Our target is a bacteriophage protein from Enterobacterales, or possibly one domain of it.

Target sequence: MNEQFYSLPLVASVPDQDMTVGFDGNFFSVRVFFSTTTHLWWLELSSVDMAVTLSQIVLRPNVMHGLSGKVPGYAGSASIGMVTRRSGAVYGSIDAFAGDFGLFIADTVTV

Starting binder sequence: QSYFYLAIENGPGGRPKMLVVIPNSLESIAKAIDVLERRLENTDDDDRSELIRKALTILRARYARLAAEQQ

Folding the sequences together gives this model.
């Protein structure tokens, strides 16, 4: 089995951004934000119209979160999470996604 | 300034797979629609064309909804 990684490009040094994501025919909204109170990064999954919050996830370095059961209609093996891009990465910073980390969807590909 | 990401790749069995990532702004969604419309006109592959058409349907609906919410 091979894993395929898809980068979700974030605007650097923006502490709260949201986007429409289409993956494998499923569309949903993703919000990524930094809490200045707890110094944690959060991922919020919502319906594509943002009317229904589907999941709120604390992002932690190299911890992946399965999309099955969170995104309605998605039954695959894909997951989403923040991944370290370099050694010495600083997580608890507003600038974490400016080079130290990336946001990825990881999918297991079977023939 | 608008930014979006589009990747169309061949998946298992040669079927196309697409990732779309678009900031939730009217300008970014409109630009993504314009780009996909131009790609559709220049795509000879039926499977890729169908994938692009499905994305356009969803994005046009998203645009209309977001525009209505800003009124």
């Amino acid at each position: 089995m091979n894993e395929q990684f898809y980068s979700l490009p974030l605007v650097a040094s923006v502490p709260d951004q949201d986007m429409t994501v289409g993956f494998d025919g499923n569309f949903f909204s993703v919000r990524v934000f930094f809490s200045t109170t707890t110094h944690l990064w959060w991922l919020e999954l919502s319906s594509v119209d943002m009317a229904v919050t589907l999941s709120q996830i604390v992002l932690r370095p190299n911890v992946m979160h399965g999309l099955s059961g969170k995104v309605p209609g998605y039954a695959g093996s894909a997951s989403i999470g923040m991944v370290t891009r370099r050694s010495g990465a600083v997580y608890g910073s507003i600038d974490a996604f400016a080079g130290d980390f990336g946001l990825f969807i990881a999918d297991t590909v079977t023939v | 300034q608008s930014y979006f990401y589009l990747a169309i790749e061949n998946g298992p069995g040669g079927r196309p797979k697409m990732l779309v990532v678009i900031p939730n702004s009217l300008e970014s969604i409109a630009k993504a629609i314009d780009v996909l419309e131009r790609r559709l006109e220049n795509t000879d592959d039926d499977d890729r064309s169908e994938l692009i058409r499905k994305a356009l349907t969803i994005l046009r609906a998203r645009y209309a909804r977001l525009a209505a919410e800003q009124q």

All the structures and binding effects that follow are computational predictions, and none has been measured at the bench.

## Design 1

We begin with Val20Thr in the binder, which ranks lower than the starting design, our current lead. Val20, on the binder's second strand, makes a backbone hydrogen bond with target Gly22. Threonine could make it too, yet the binder is no longer placed reliably, so the added polarity may be the trouble.

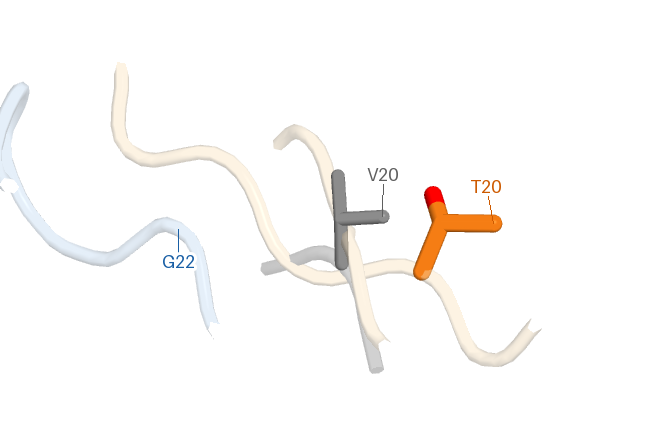
Val20Thr beside target Gly22, with the old side chain in gray, the new one in orange and the target in blue. These views use one predicted model apiece and draw its polar contacts as dashes; the discussion ignores those that don't recur across predictions.

## Design 2

Met18Asn reduces predicted binding. Binder Met18 only grazes target Gly22, Phe23 and Asp24, but the shorter, polar asparagine leaves the docking uncertain. Such light contacts do little to explain the loss.

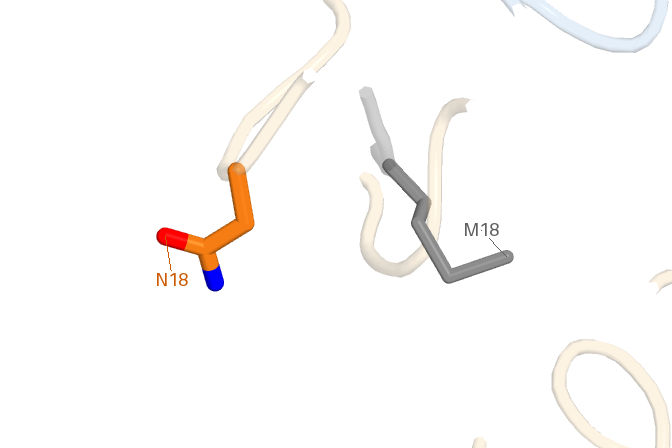
Met18Asn, overlaid on the earlier design's pose.

## Design 3

Tyr3Ala+Val21Glu underperforms in silico, with no dependable binding mode. Binder Tyr3 just brushes target Pro9, whereas binder Val21 rests against target Leu8 and Met19. A charge among those greasy side chains is plausibly costly, though we cannot separate the changes.

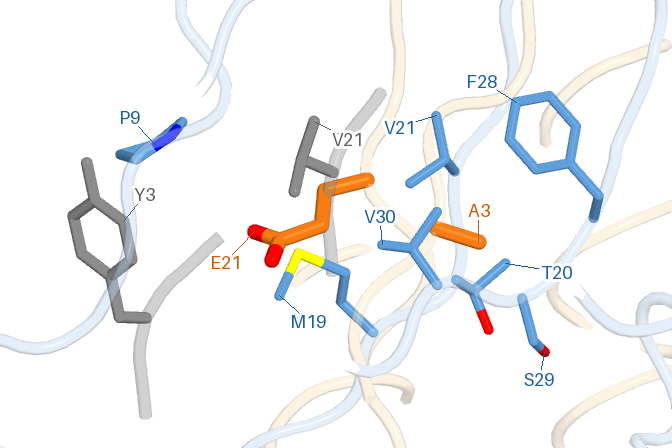
Tyr3Ala+Val21Glu on the earlier design's pose, with target residues including Pro9, Met19 and Thr20.

## Design 4

Leu19Gln+Val20Gln is computed to be unfavorable. In the current lead, Leu19 lies against target Tyr6 and Phe23, and Val20 pairs with target Gly22. With the glutamines the complex becomes uncertain, perhaps because the strand loses nonpolar surface. Either change could be responsible.

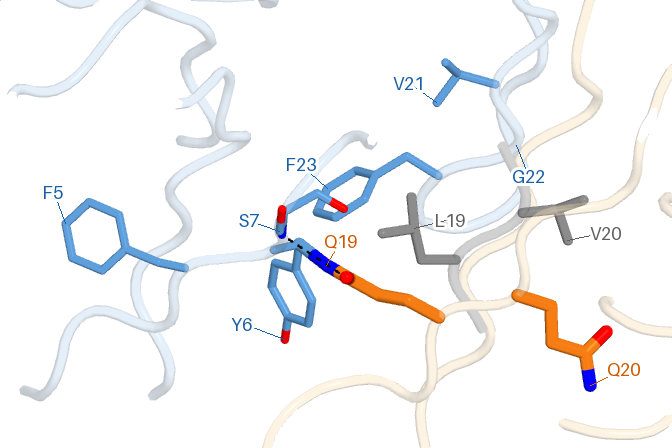
Leu19Gln+Val20Gln near target Tyr6, Gly22 and Phe23.

## Design 5

With Ile58Val, predicted binding improves. On the binder's second helix, Ile58 contacts target Phe27; valine keeps that contact and also meets target Val48. The smaller side chain may let the helix settle more snugly. This design replaces the start as the current lead.

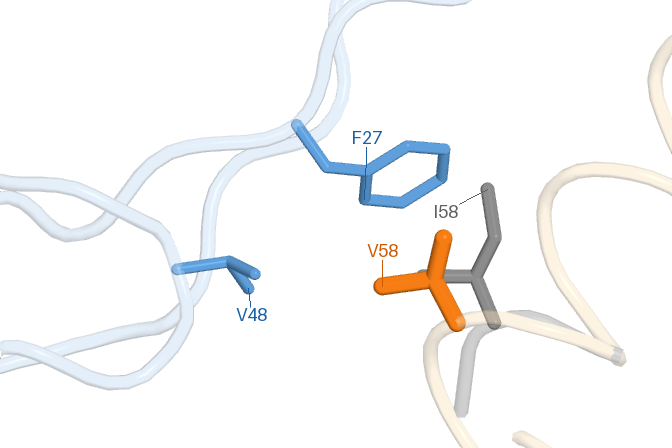
Ile58Val with target Phe27 and Val48.

## Design 6

Pro23Trp ranks lower. Pro23, at the end of the binder's second strand, skims target Asp18 and Met19. Tryptophan yields no trustworthy placement, which suggests that its bulk is hard to accommodate here.

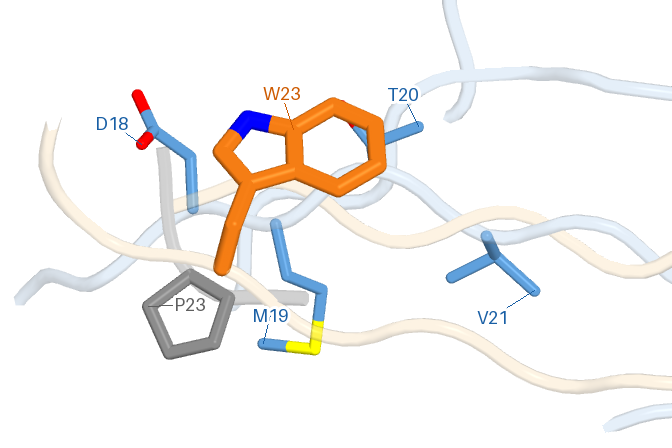
Pro23Trp on the earlier design's pose, alongside target Asp18 through Val21.

## Design 7

Met18Leu reduces predicted binding. In the current lead, Met18 forms a backbone hydrogen bond with target Asp24. Leucine is also hydrophobic, yet it leaves the docking unresolved, as asparagine does. Methionine's flexible, unbranched shape may be what matters.

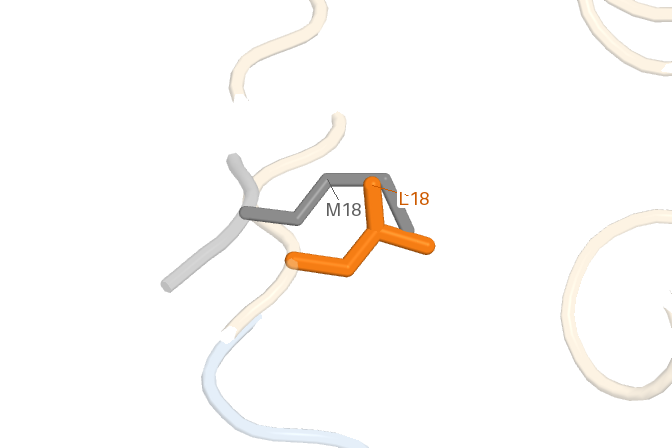
A close view of Met18Leu.

## Design 8

Glu9Pro+Ala55Ile ranks far lower, and no reliable complex emerges. Glu9, on the binder's first strand, hydrogen-bonds to target Gln4, while Ala55, on its second helix, sits against target Phe27. Proline could distort the strand, isoleucine could crowd the ring, or both.

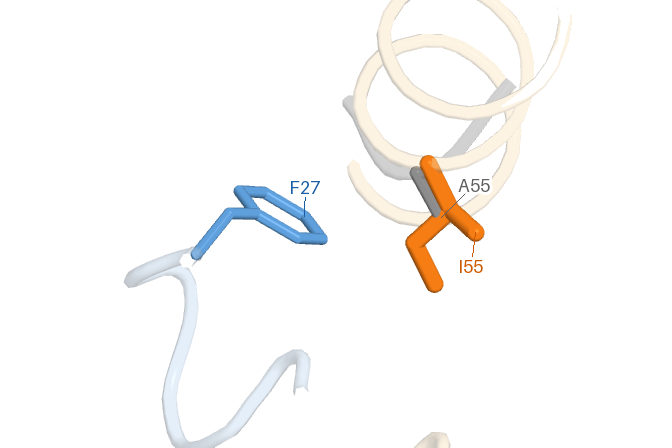
The Ala55Ile change beside target Phe27.

## Design 9

Lys54Gln leaves predicted binding essentially unchanged. Neither side chain at this position on the binder's second helix holds a lasting contact with the target, which fits the result. The current lead keeps its lysine.

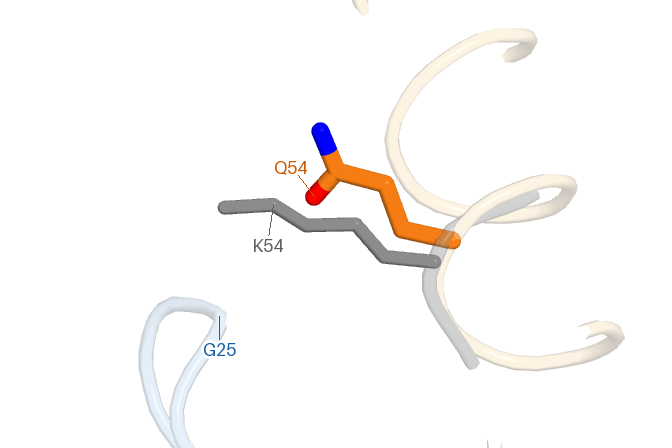
Lys54Gln near target Gly25.

## Design 10

Lys17Trp ranks about level with the current lead. Binder Lys17 forms a salt bridge with target Asp107; tryptophan instead leans on target Tyr6, Phe23 and Asp24. The new packing may roughly repay the lost charge pair, and the change is not kept.

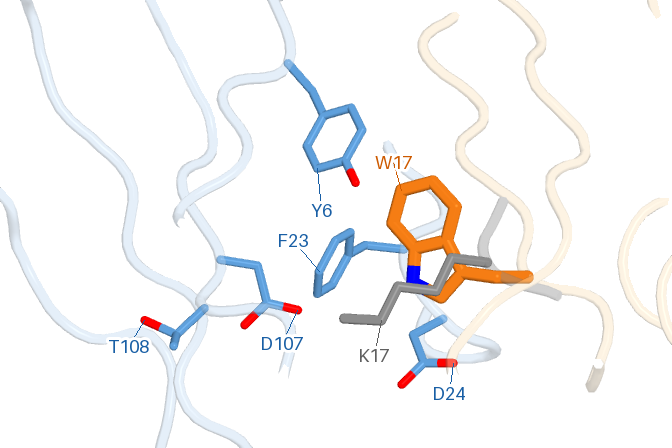
Lys17Trp among target Tyr6, Phe23, Asp24 and Asp107.

## Design 11

Pro12Ser is computed to be unfavorable. Pro12, on the binder's first strand, rests on target Thr110, while serine only brushes target Thr108 and Thr110. The cost may lie in losing the ring's packing or its rigidity.

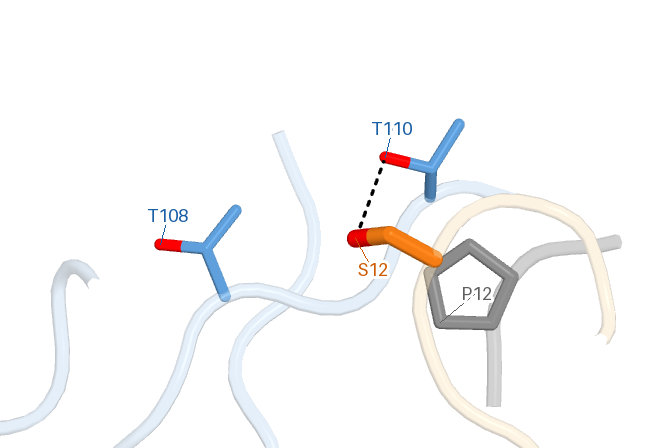
Pro12Ser with target Thr108 and Thr110.

## Design 12

Leu19Phe outperforms the current lead in silico by a wide margin. Like leucine, binder Phe19 contacts target Tyr6 and Phe23, but it also reaches target Ser7 and Leu8. A broad, nonpolar ring probably fills this partly aromatic patch more completely. We carry it forward with Ile58Val.

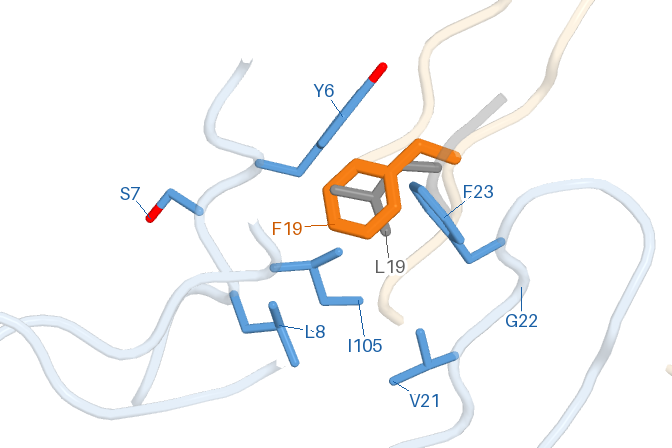
Leu19Phe among target residues including Tyr6, Ser7, Leu8 and Phe23.

## Design 13

Lys54Gln returns on the new background, and predicted binding is about the same. Binder Lys54 now grazes target Gly25, and glutamine makes no persistent contact. That light touch seems to count for little, and the current lead stands.

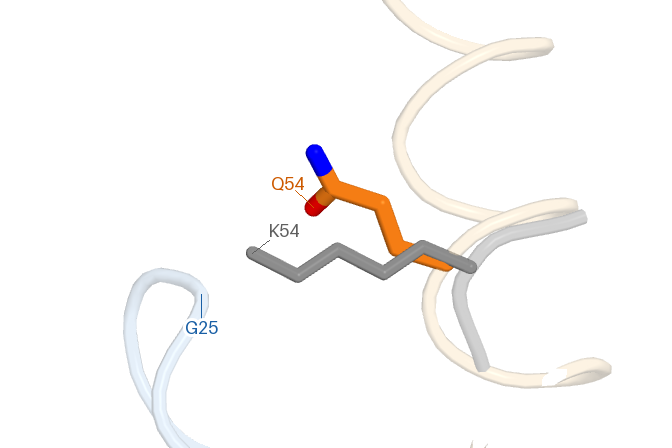
Lys54Gln beside target Gly25.

## Design 14

Pro23Trp, now alongside binder Phe19, greatly reduces predicted binding. Where proline skims target Asp18 and Met19, tryptophan reaches target Val11, but neighboring binder Asn24 loses its backbone hydrogen bond to target Asp18. The new contact appears to come at the expense of pairing at the strand's end.

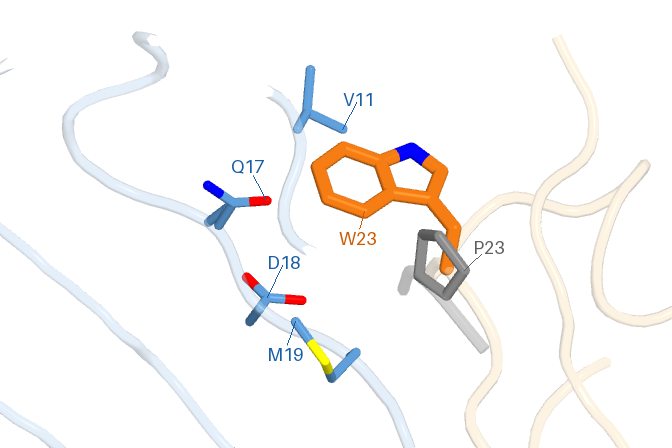
Pro23Trp with target Val11, Gln17, Asp18 and Met19.

## Design 15

Asn24Arg ranks far lower. Binder Asn24, in the loop after the second strand, nestles against target Asp18 and Met19 and hydrogen-bonds to target Asp18 and Thr20. Arginine hardly engages this site, despite the acid nearby. Binder Val21 also loses target Leu8, and binder Arg62 loses its hydrogen bond to the backbone of target Val48. A short amide's fit seems to matter more here than an opposite charge.

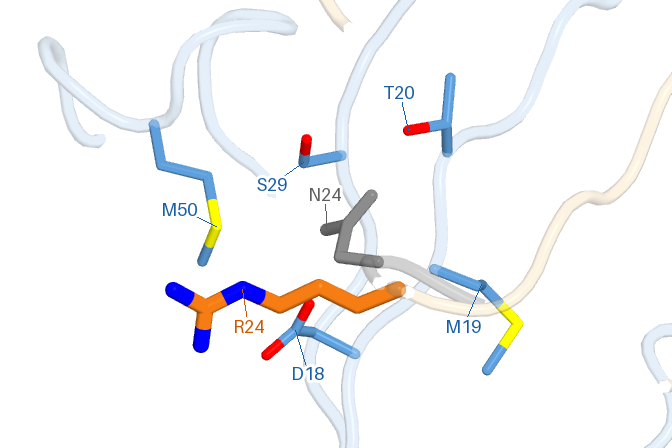
Asn24Arg near target Asp18, Met19 and Thr20.

## Design 16

Phe19Leu+Pro23Lys is computed to be strongly unfavorable, with no credible docking. The binder gives up the ring that spans target Tyr6, Ser7, Leu8 and Phe23, along with the proline near target Asp18 and Met19. Reverting to leucine probably hurts, but earlier leads dock with it, so lysine may contribute too.

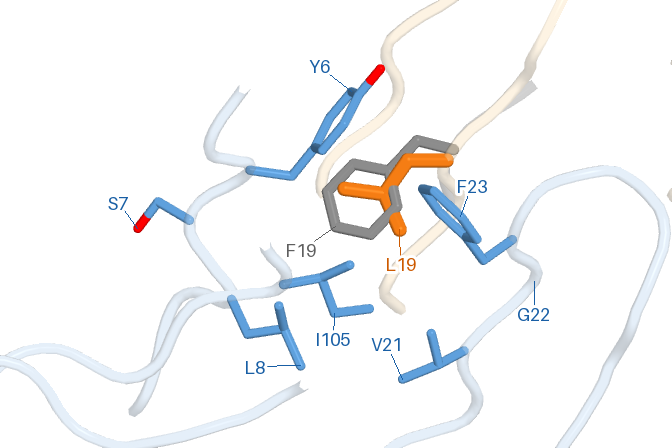
The Phe19Leu change near target Tyr6, Ser7, Leu8 and Phe23.

## Design 17

Ala55Leu underperforms in silico. Leucine still contacts target Phe27, and binder Met18 and Lys54 join it there. Farther along the helix, however, binder Val58 and Arg62 lose their hold on target Val48, and binder Arg65 loses its salt bridge to target Asp49. The extra bulk may shift the helix.

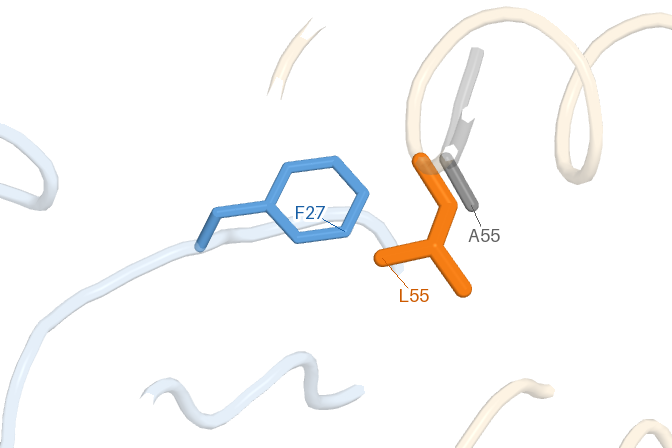
Ala55Leu beside target Phe27.

## Design 18

With Phe19His, predicted binding is sharply reduced. Histidine stays against target Tyr6 and Phe23 and hydrogen-bonds to that tyrosine, which binder Tyr5 now touches too. But it misses target Ser7 and Leu8, binder Lys17 leaves target Phe23, and binder Val58 and Arg62 release target Val48. A smaller, polar ring seems a poor substitute, even with a new hydrogen bond.

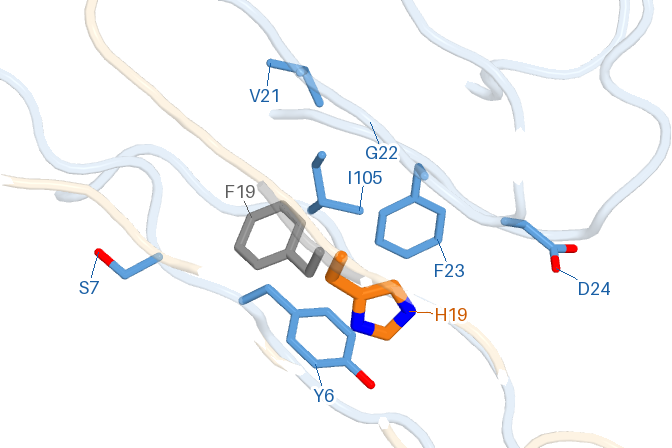
Phe19His among target residues including Tyr6, Ser7 and Phe23.

## Design 19

Leu6Ile+Ile22Val ranks higher and becomes the current lead. Binder position 6 has no stable target contact before or after, and binder position 22 keeps its backbone hydrogen bond with target Thr20. Binder Val58 and Arg62 even lose target Val48, and binder Arg65 loses its salt bridge to target Asp49. The contacts do not explain the gain, and neither change can be credited alone.

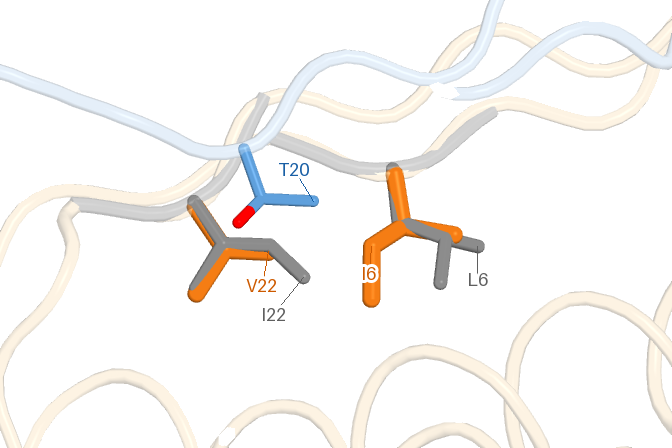
Leu6Ile+Ile22Val with target Thr20.

## What the predictions favor

The best design overall carries Leu6Ile+Leu19Phe+Ile22Val+Ile58Val. It ranks far higher than the start, and its interface is predicted with confidence.

Final binder sequence: QSYFYIAIENGPGGRPKMFVVVPNSLESIAKAIDVLERRLENTDDDDRSELIRKALTVLRARYARLAAEQQ

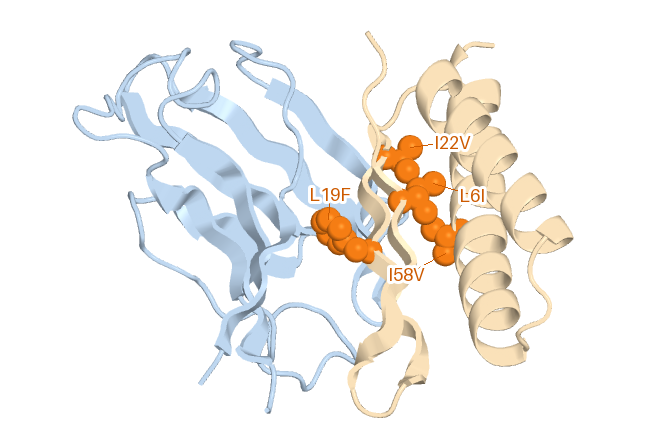
The whole final complex, with the target in pale blue, the binder in pale orange and the side chains that differ from the start as orange spheres.

So what does this target want? The predictions favor a strand that pairs with its own, with binder Met18, Val20, Val22 and Asn24 bonding through the backbone to target Asp24, Gly22, Thr20 and Asp18, respectively. Along that stretch of the binder, they favor methionine at 18, a large nonpolar ring at 19, a hydrophobic side chain at 21 and asparagine's compact amide at 24. Binder Lys17 adds a salt bridge to target Asp107, though tryptophan fares about as well in an earlier design.

On the binder's second helix, the preference is for small nonpolar residues against target Phe27: alanine at 55 and valine at 58. Binder position 54 tolerates glutamine where tried, and the best design manages without contacts to target Val48 and Asp49.

The predictions argue against polar replacements at binder positions 19 and 20, and perhaps a charge at 21. They also disfavor serine at 12, bulk at 23 or 55, and arginine at 24. Above all, they discourage gaining a new contact at the cost of the strand's pairing or its nonpolar fit.